Fitting a nanobody to a helical surface of ribosomal protein YlxQ

A binder at this site must cover greasy side chains while accommodating the polar and charged groups beside them. The target, ribosomal protein YlxQ from an unclassified Candidatus Cloacimonadota bacterium, presents a largely helical surface where leucine and aromatic rings lie among amides and lysines. Burying the former is generally favorable, whereas burying the latter costs energy unless the binder replaces the water they lose. All structures and binding effects described here come from computational prediction, with no laboratory measurement behind them.

Target sequence: MGSEEKYSHIINLMQFARKAGKMVSGTDACLRDLRNNNLKLIIIAEDTSLKTVKRITDARNILESAVPIIRWGTQKELSSALGLPISGIFGIKDGQFAAKVLEYYSN

Starting nanobody sequence: QVQLAESGGGLVQPGGSLRLSCSASGGTSSIVGMGWYRQAPGKQRELVASILLVPPSLTNYADSVKGRFTISRDNVEKRVYLEMNNLKPEDTAVYYCNAWSYKKDYWGQGTQVTVSS

Folding the sequences together gives this model.
């Protein structure tokens, strides 16, 4: 699978997850859902500030959460594709969606 | 402008089955997914099932309909079906076809499904 095809598949999955009500965006929303054990995957844009990344990773460590985190895309690309205000942190709330994203991310 | 046409609603008894159909016409090349929502009187419109029409194909269901409803697509056309089995009175609602692109949602006029003895 080529890198452009992988990119398209992950973008399509994120858009579908948003449409299905299975996505949250933004640091505070993701932290809230992480604390409530509602997330199955966290996607951090590659250009997200180290301060913001640390807020997420520290929270996951404190909670001893096994929720996977991937570094993928840019804030502008992801936010624009999702029709959302600029954000660097996105959470997937559903295991089926998360597993598919991870499948394409790893291959 | 994308236009959606639903069909297949009706009156059925509890335990019965119905098949809804929705086709999209007009400028459909930008449509990436389609699905079904429903709205009962006095309630908010809720997602029932949806399907991604571009790779990677994937389906999604509301918990209340998993195992009873199946969404499927035509391989060639922008058309989707909802097979509804083991229908219950709480499934009574107007069912709306939805299609979306990256920027816009499109909605049908709705078809009534009534589950009553």
């Amino acid at each position: 699978m080529g890198s452009e095809e992988k990119y398209s598949h992950i973008i399509n999955l994120m858009q579908f997850a948003r449409k299905a009500g299975k996505m949250v965006s933004g640091t505070d929303a993701c932290l809230r859902d992480l604390r409530n054990n509602n997330l199955k995957l966290i996607i951090i844009a590659e250009d997200t500030s180290l301060k913001t990344v640390k807020r997420i990773t520290d929270a996951r460590n404190i909670l001893e959460s096994a929720v996977p985190i991937i570094r993928w895309g840019t804030q502008k690309e992801l936010s624009s594709a999702l029709g959302l205000p600029i954000s660097g942190i996105f959470g997937i709330k559903d295991g089926q969606f998360a597993a598919k994203v991870l499948e394409y991310y790893s291959n | 402008q994308v236009q959606l046409a639903e069909s297949g609603g009706g009156l059925v008894q509890p335990g019965g089955s119905l098949r809804l159909s929705c086709s999209a016409s007009g400028g459909t090349s930008s449509i990436v997914g389609m699905g079904w929502y429903r709205q009962a009187p006095g309630k908010q419109r809720e997602l029932v099932a949806s399907i991604l029409l571009v790779p990677p194909s994937l389906t999604n269901y509301a918990d209340s309909v998993k195992g009873r409803f199946t969404i499927s697509r035509d391989n060639v056309e922008k058309r989707v079906y909802l097979e509804m089995n083991n229908l219950k009175p709480e499934d009574t609602a107007v069912y709306y076809c939805n299609a979306w692109s990256y920027k816009k949602d499109y909605w049908g006029q709705g078809t009534q499904v009534t589950v009553s003895s």

Residues are numbered sequentially along each chain, without an antibody numbering scheme. In the starting model, the binder's CDR2 loop lies across the target's His9, Asn12, Leu13, Phe16, Gln96, Phe97 and Tyr104. CDR3 meets the target's Asn12, Gln15, Phe16 and Lys19, and the framework adds some packing. Mutations are always in the binder, and each design is built on the current lead, the best sequence up to that point.

1. This design puts glutamate in place of Pro55, a CDR2 residue that rests against the target's His9 and hydrogen bonds through its backbone to Asn12. Benchmarked against the current lead, the variant ranks lower for predicted binding. It has no reliable pose from which to read contacts. Proline restricts backbone rotation, so its removal may loosen the loop.

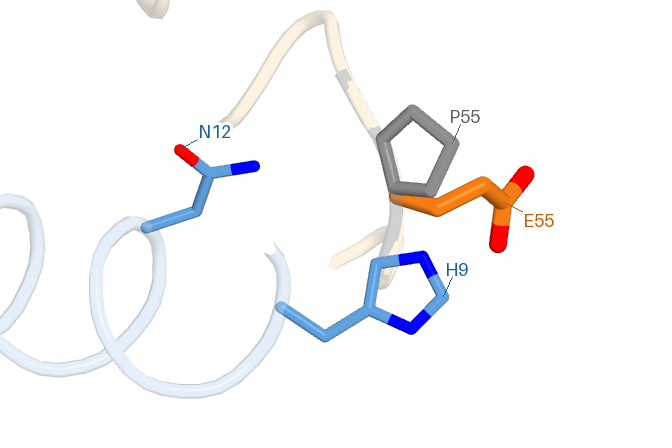
Glutamate in place of Pro55 near the target's His9 and Asn12, with the old side chain gray, the new one orange and target residues blue. The close-ups each come from a single predicted structure, whose polar contacts are dashed; the text goes by what most predictions agree on, which may be fewer bonds.

2. Serine goes in place of Pro56 and tyrosine in place of Leu58, both in CDR2. The proline contacts the target's His9, Leu13 and Tyr104, and the leucine contacts Phe16, Gln96 and Phe97. Assessed computationally, this binder badly underperforms the current lead. Its placement is uncertain. Lost nonpolar packing at 56 and crowding at 58 are both plausible, and the pair cannot separate them.

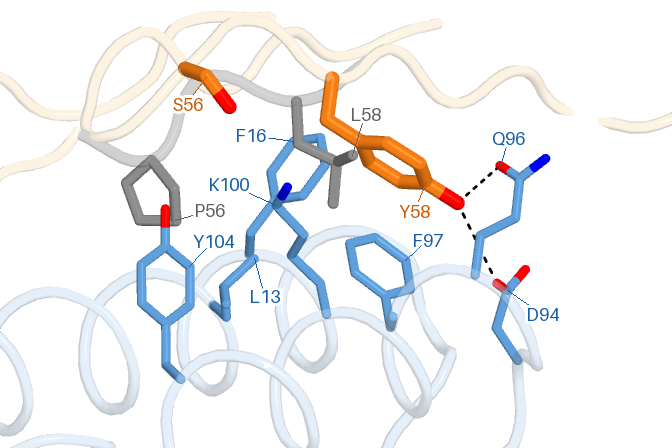
Serine in place of Pro56 and tyrosine in place of Leu58, with target residues including Leu13, Phe16, Phe97 and Tyr104.

3. Phenylalanine in place of Pro55 brings an aromatic ring to the position that touches the target's His9 and Asn12. Predicted binding after this mutation is weaker, and the model does not settle on a pose. Since an acidic and an aromatic replacement both fall short, the missing proline ring is a likelier cause than charge.

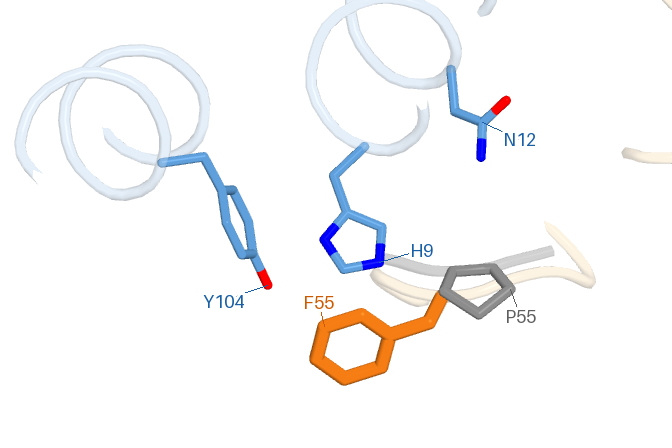
Phenylalanine in place of Pro55, with the target's His9, Asn12 and Tyr104.

4. In CDR3, Tyr102 hydrogen bonds to the target's Asn12 and leans on Gln15. If lysine is introduced in its place, the computed verdict for binding is improvement, and this design becomes the current lead. The lysine only grazes those two residues, so the contacts do not explain the gain. They do suggest that the tyrosine's hydrogen bond is dispensable, perhaps because water serves the target's amide equally well.

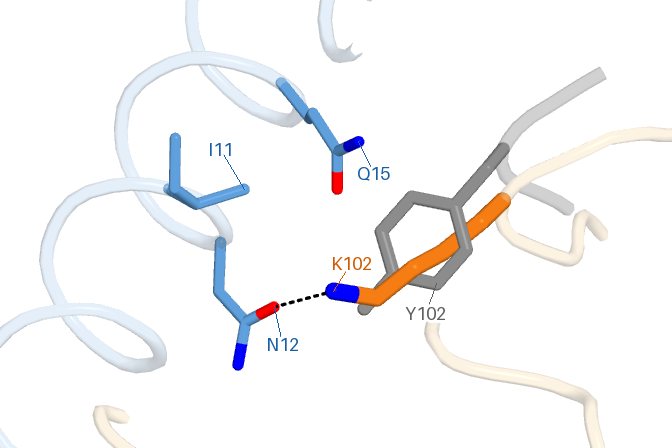
Lysine in place of Tyr102, with the target's Ile11, Asn12 and Gln15.

5. Histidine goes in place of Val54, a CDR2 residue lying against the target's Asn12. The predicted outcome for engagement of the target is a large loss. Histidine hardly reaches Asn12, and the binder's Pro55 loses its backbone hydrogen bond to that residue, although Val32 of CDR1 now contacts it. The ring probably fits poorly where compact valine sat, shifting the loop.

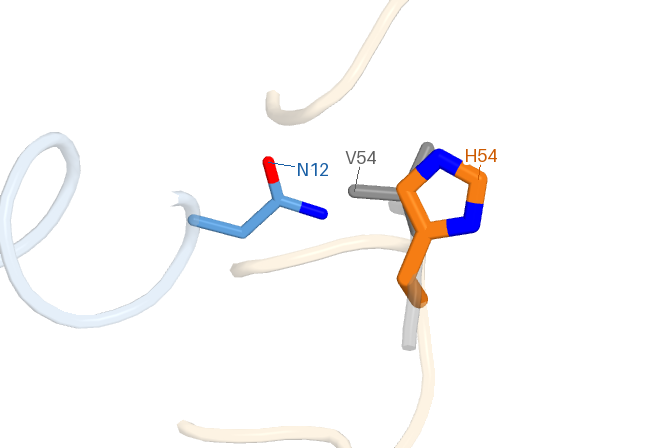
Histidine in place of Val54, with the target's Asn12.

6. This design has alanine in place of Ser50 and phenylalanine in place of Leu52. Both original CDR2 residues touch the target's Phe16, and the leucine also touches Asn12. The variant shows greatly reduced binding in the prediction. The new side chains keep those partners, but Asn12 loses both the packing of the binder's Val54 and the hydrogen bond from Pro55. The binder's Tyr37 gains a hydrogen bond to the target's Lys19, while its Lys66 approaches the like-charged Lys22 of the target. The binder seems to have shifted, though this pair alone cannot say which mutation is responsible.

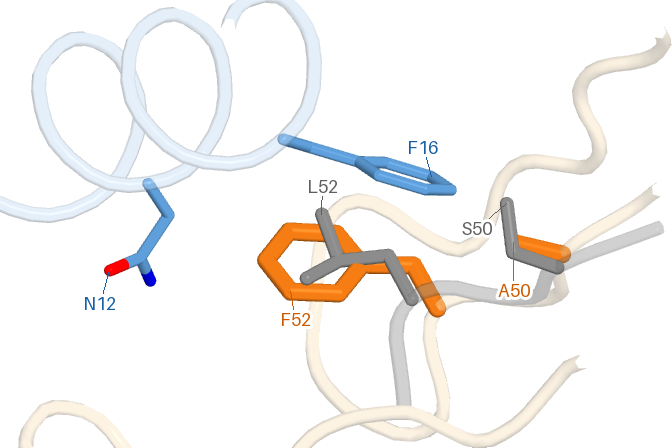
Alanine in place of Ser50 and phenylalanine in place of Leu52, with the target's Asn12 and Phe16.

7. Leucine in place of Pro55 sets an aliphatic side chain at the contact with the target's His9 and Asn12. Set against the current lead, it ranks lower for modelled binding. Leucine preserves both the packing and the backbone hydrogen bond, so the contacts reveal no defect. This fits the idea that proline contributes by holding the loop in shape.

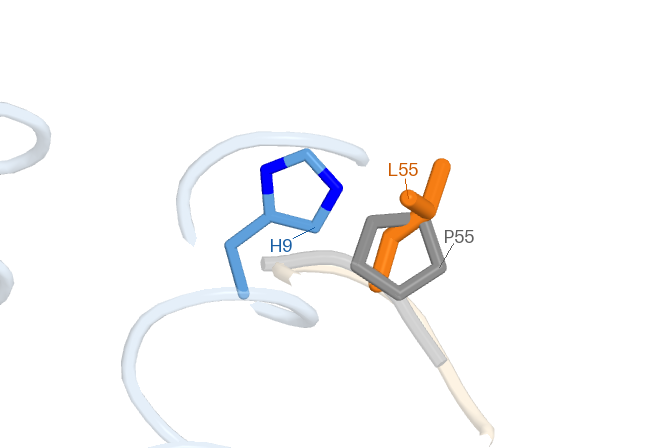
Leucine in place of Pro55, with the target's His9.

8. Phenylalanine in place of Leu52 is now the sole mutation, at the contact with the target's Asn12 and Phe16. The binder is predicted to underperform the current lead by a wide margin, and no dependable pose emerges. This mutation is therefore sufficient for a loss like that in design 6, possibly because a broad, flat ring cannot fit leucine's space.

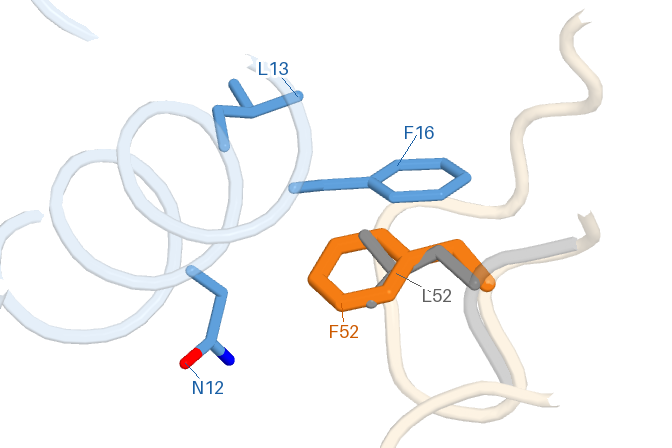
Phenylalanine in place of Leu52, with the target's Asn12, Leu13 and Phe16.

9. Methionine goes in place of Leu58, which sits against the target's Phe16, Gln96 and Phe97. Computed binding after this mutation is stronger, and the design becomes the current lead, carrying Lys102 with it. Methionine touches the same residues as leucine. Its unbranched, flexible chain and polarizable sulfur may fit more closely against the aromatic rings.

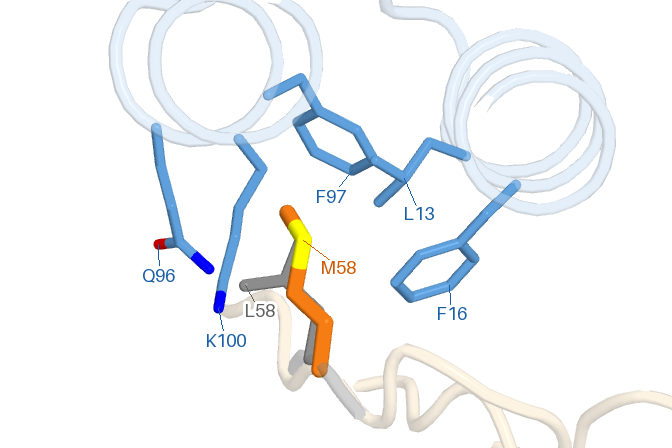
Methionine in place of Leu58, with target residues including Phe16, Gln96 and Phe97.

10. Thr59 of CDR2 makes a backbone hydrogen bond to the target's Gln96, and Asp105 of CDR3 forms a salt bridge with its Lys19. With glutamate in place of Thr59 and valine in place of Asp105, the predicted verdict is severe impairment. The pose is unresolved. Valine cannot form the salt bridge, which is an obvious suspect, but the glutamate may also contribute.

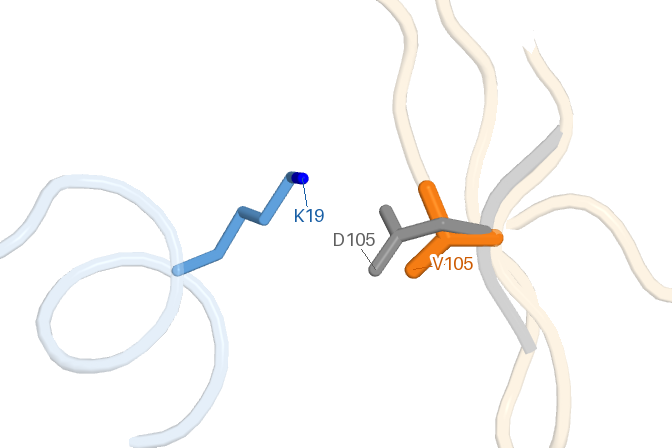
Valine in place of Asp105 near the target's Lys19, with the variant laid onto the earlier design's pose.

11. Leucine in place of Pro55, the neighbor of the target's His9 and Asn12, is tested on the lead that now contains Met58. The modelled outcome for target engagement is a loss. Packing and backbone hydrogen bond again survive, so an improvement elsewhere in CDR2 does not appear to remove the preference for proline.

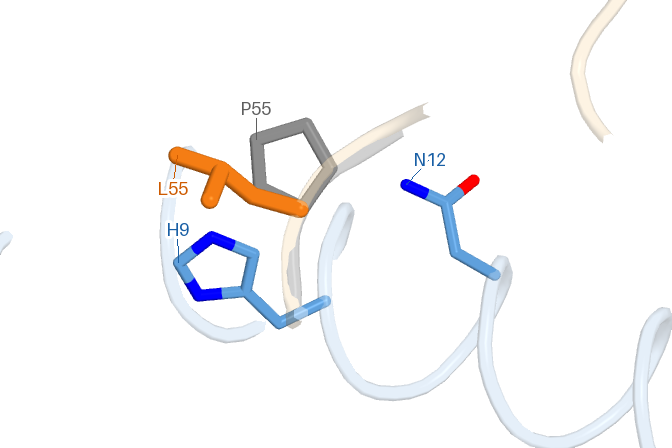
Leucine in place of Pro55, with the target's His9 and Asn12.

12. Phenylalanine in place of Leu52, beside the target's Asn12 and Phe16, is also tested with Met58 present. The variant shows sharply reduced predicted binding. The ring reaches both residues, but the binder's Val54 comes away from Asn12 and its framework Asn60 comes away from Phe16. A larger side chain can apparently keep its own contacts while prying its neighbors off the surface.

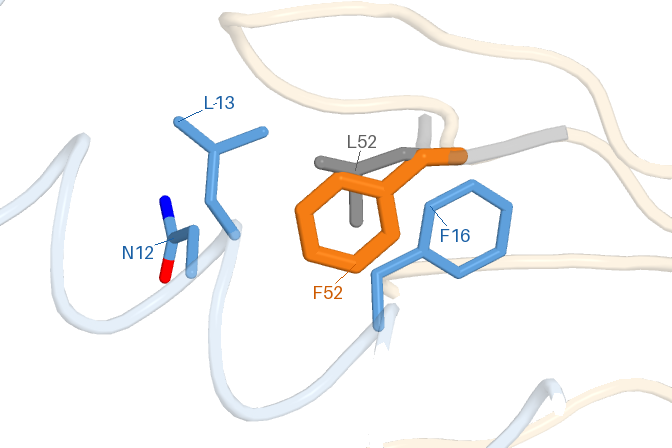
Phenylalanine in place of Leu52, with the target's Asn12, Leu13 and Phe16.

13. Isoleucine goes in place of Met58, which contacts the target's Phe16, Gln96 and Phe97. Benchmarked against the current lead, this variant ranks lower for predicted binding. It keeps those contacts and adds the target's Leu13, so touching more residues does not guarantee a better fit. Methionine outranks both leucine and isoleucine, suggesting that this patch prefers an unbranched chain.

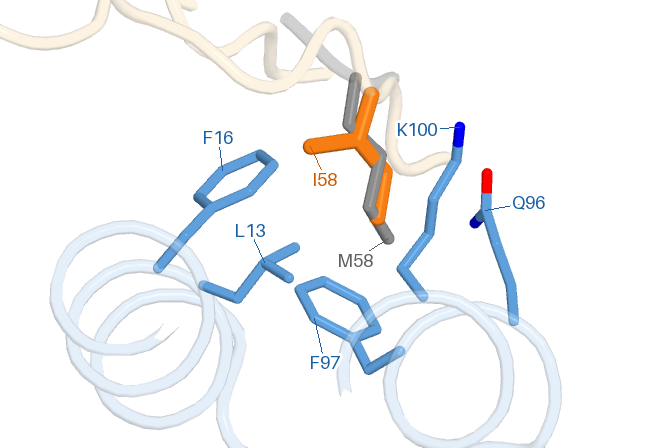
Isoleucine in place of Met58, with target residues including Leu13, Phe16, Gln96 and Phe97.

14. This design places asparagine at Val32, a CDR1 residue with no steady target contact, and tyrosine in place of Trp100, which lies against the target's Phe16 and Lys19 from CDR3. In the prediction, the binder outperforms the current lead, and both mutations are carried forward. Tyrosine keeps tryptophan's partners, asparagine just brushes the target's Gln15, and the binder's Asn98 loses its hydrogen bond to Lys19. The smaller ring may sit more comfortably, or a polar residue may suit position 32, but neither mutation can be credited alone.

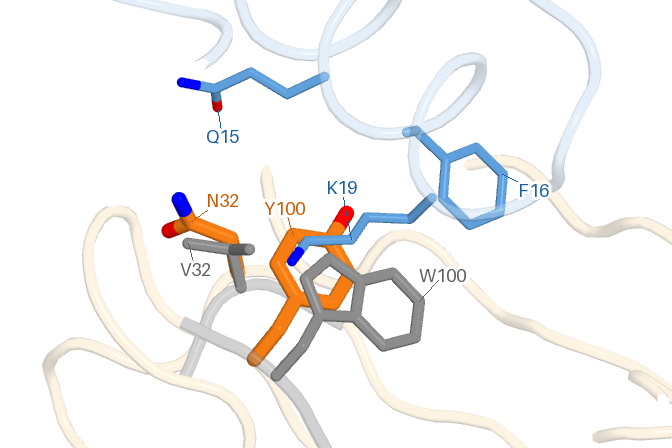
Asparagine in place of Val32 and tyrosine in place of Trp100, with the target's Gln15, Phe16 and Lys19.

15. Serine goes in place of Leu52 and proline in place of Met58. Both old residues touch the target's Phe16, with leucine also reaching Asn12 and methionine reaching Gln96 and Phe97. Expected binding after these mutations is much weaker, and the model gives no trustworthy pose. Both replacements are shorter and probably leave Phe16 poorly covered, while proline may also distort the backbone. Their separate effects are unknown.

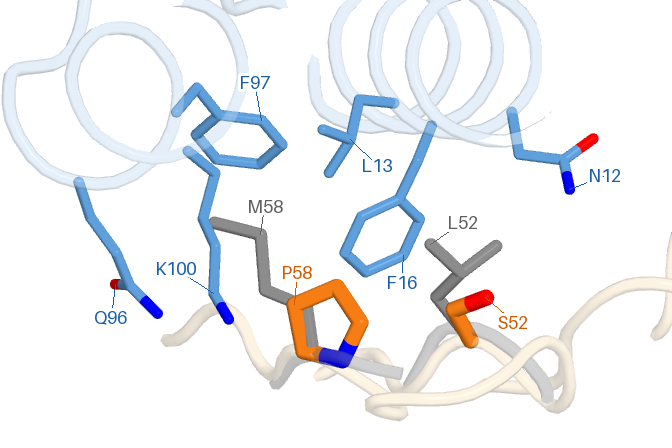
Serine in place of Leu52 and proline in place of Met58, laid onto the earlier design's pose, with target residues including Asn12, Phe16 and Phe97.

16. Pro56 nestles against the target's His9, Leu13 and Tyr104. If leucine takes its place, the computed verdict for binding is impairment. Leucine leaves those partners for the target's Lys100, and the surrounding contacts rearrange. The target's Asn12 gains hydrogen bonds from the binder's Asn32 and the Val54 backbone but loses the packing of Leu52 and Val54. The binder's Leu52 picks up the target's Leu13, and its Ser50 leaves Phe16. Proline likely helps seat the whole loop, and the new bonds do not seem to compensate.

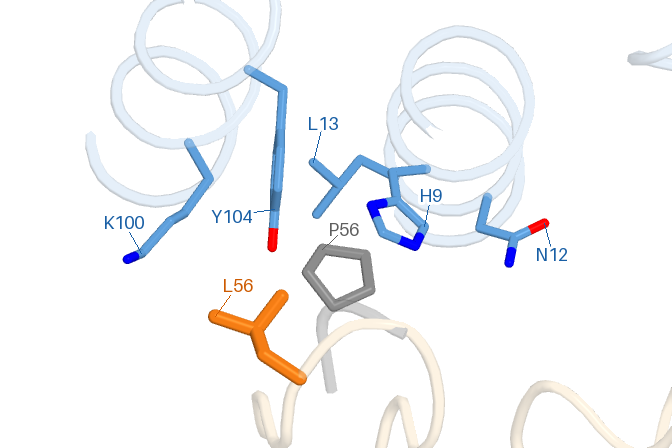
Leucine in place of Pro56, with target residues including His9, Leu13, Lys100 and Tyr104.

17. Phenylalanine goes in place of Val54, the residue lying against the target's Asn12. The predicted outcome for engagement is a large loss. The ring scarcely contacts Asn12, and the binder's Pro56 now also touches the target's Lys100. Histidine fared similarly despite being more polar, which points to size and shape as the problem.

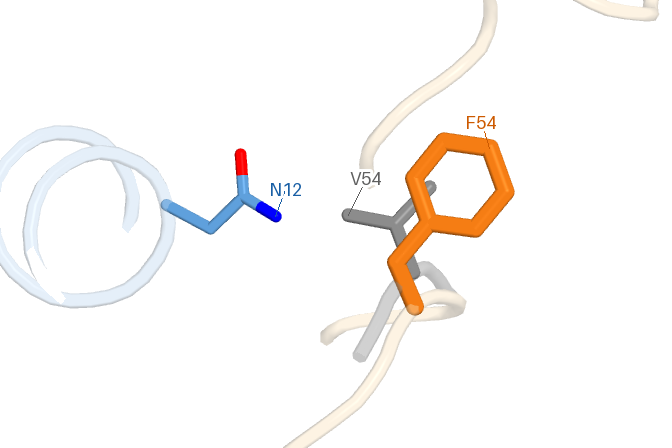
Phenylalanine in place of Val54, with the target's Asn12.

18. This design has tyrosine in place of Pro55, which meets the target's His9 and Asn12, and proline in place of Tyr100, which meets its Phe16 and Lys19. The variant shows greatly reduced modelled binding and cannot be placed with certainty. Other replacements of Pro55 already cost something, and removing the aromatic ring at 100 may add to that, but the shares cannot be assigned.

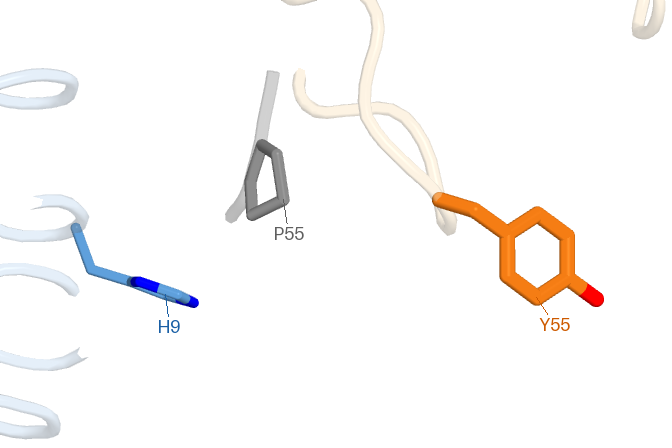
Tyrosine in place of Pro55 near the target's His9, with the variant laid onto the earlier design's pose.

19. Tyrosine goes in place of Ser50, a small residue against the target's Phe16. Compared with the current lead, the variant ranks far lower for predicted binding. Tyrosine contacts both Phe16 and Lys19, and the binder's Asn98 regains its hydrogen bond to Lys19. The binder's Asn60 hydrogen bonds to the target's Gln96 but leaves Phe16. The likely cost is crowding around Phe16, which the added polar contacts do not repay.

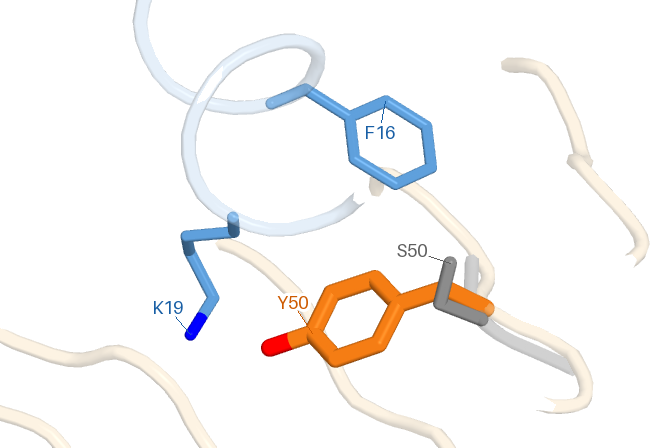
Tyrosine in place of Ser50, with the target's Phe16 and Lys19.

The best design overall is design 14, which combines Asn32, Met58, Tyr100 and Lys102. Its predicted binding is far better than that of the starting nanobody, and its interface is modelled with confidence.

Final nanobody sequence: QVQLAESGGGLVQPGGSLRLSCSASGGTSSINGMGWYRQAPGKQRELVASILLVPPSMTNYADSVKGRFTISRDNVEKRVYLEMNNLKPEDTAVYYCNAYSKKKDYWGQGTQVTVSS

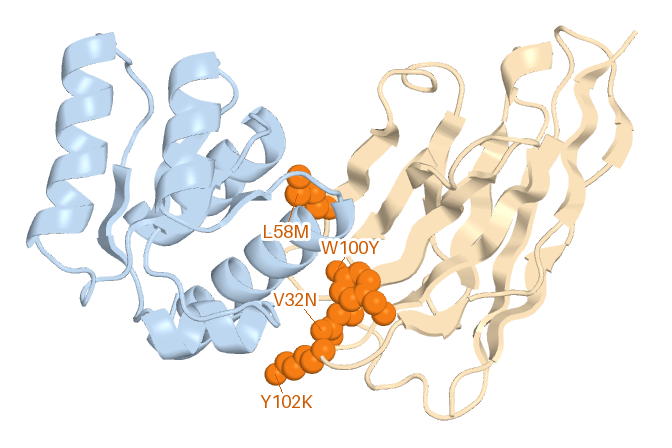
The whole final complex, with the target pale blue, the binder pale orange and the side chains that differ from the start as orange spheres.

The predictions favor a binder that closely surrounds the target's Phe16. They favor small serine at binder position 50, leucine at 52 and flexible methionine at 58, which also covers the target's Gln96 and Phe97. An aromatic residue at 100 spans Phe16 and Lys19, with tyrosine present in the best design. Along the target's His9, Asn12, Leu13 and Tyr104, the preference is for compact Val54 followed by prolines at 55 and 56.

The best model also retains backbone hydrogen bonds from the binder's Pro55 to Asn12 and from its Thr59 to Gln96, the salt bridge from its Asp105 to Lys19, and framework packing by Leu47 and Asn60, though the value of each is not isolated. At the margin, lysine is favored over tyrosine at 102, and asparagine at 32 is supported only together with Tyr100. The predictions argue against bulky rings at 50, 52 and 54, branched chains at 58 and replacement of either proline, even when such a mutation brings new contacts.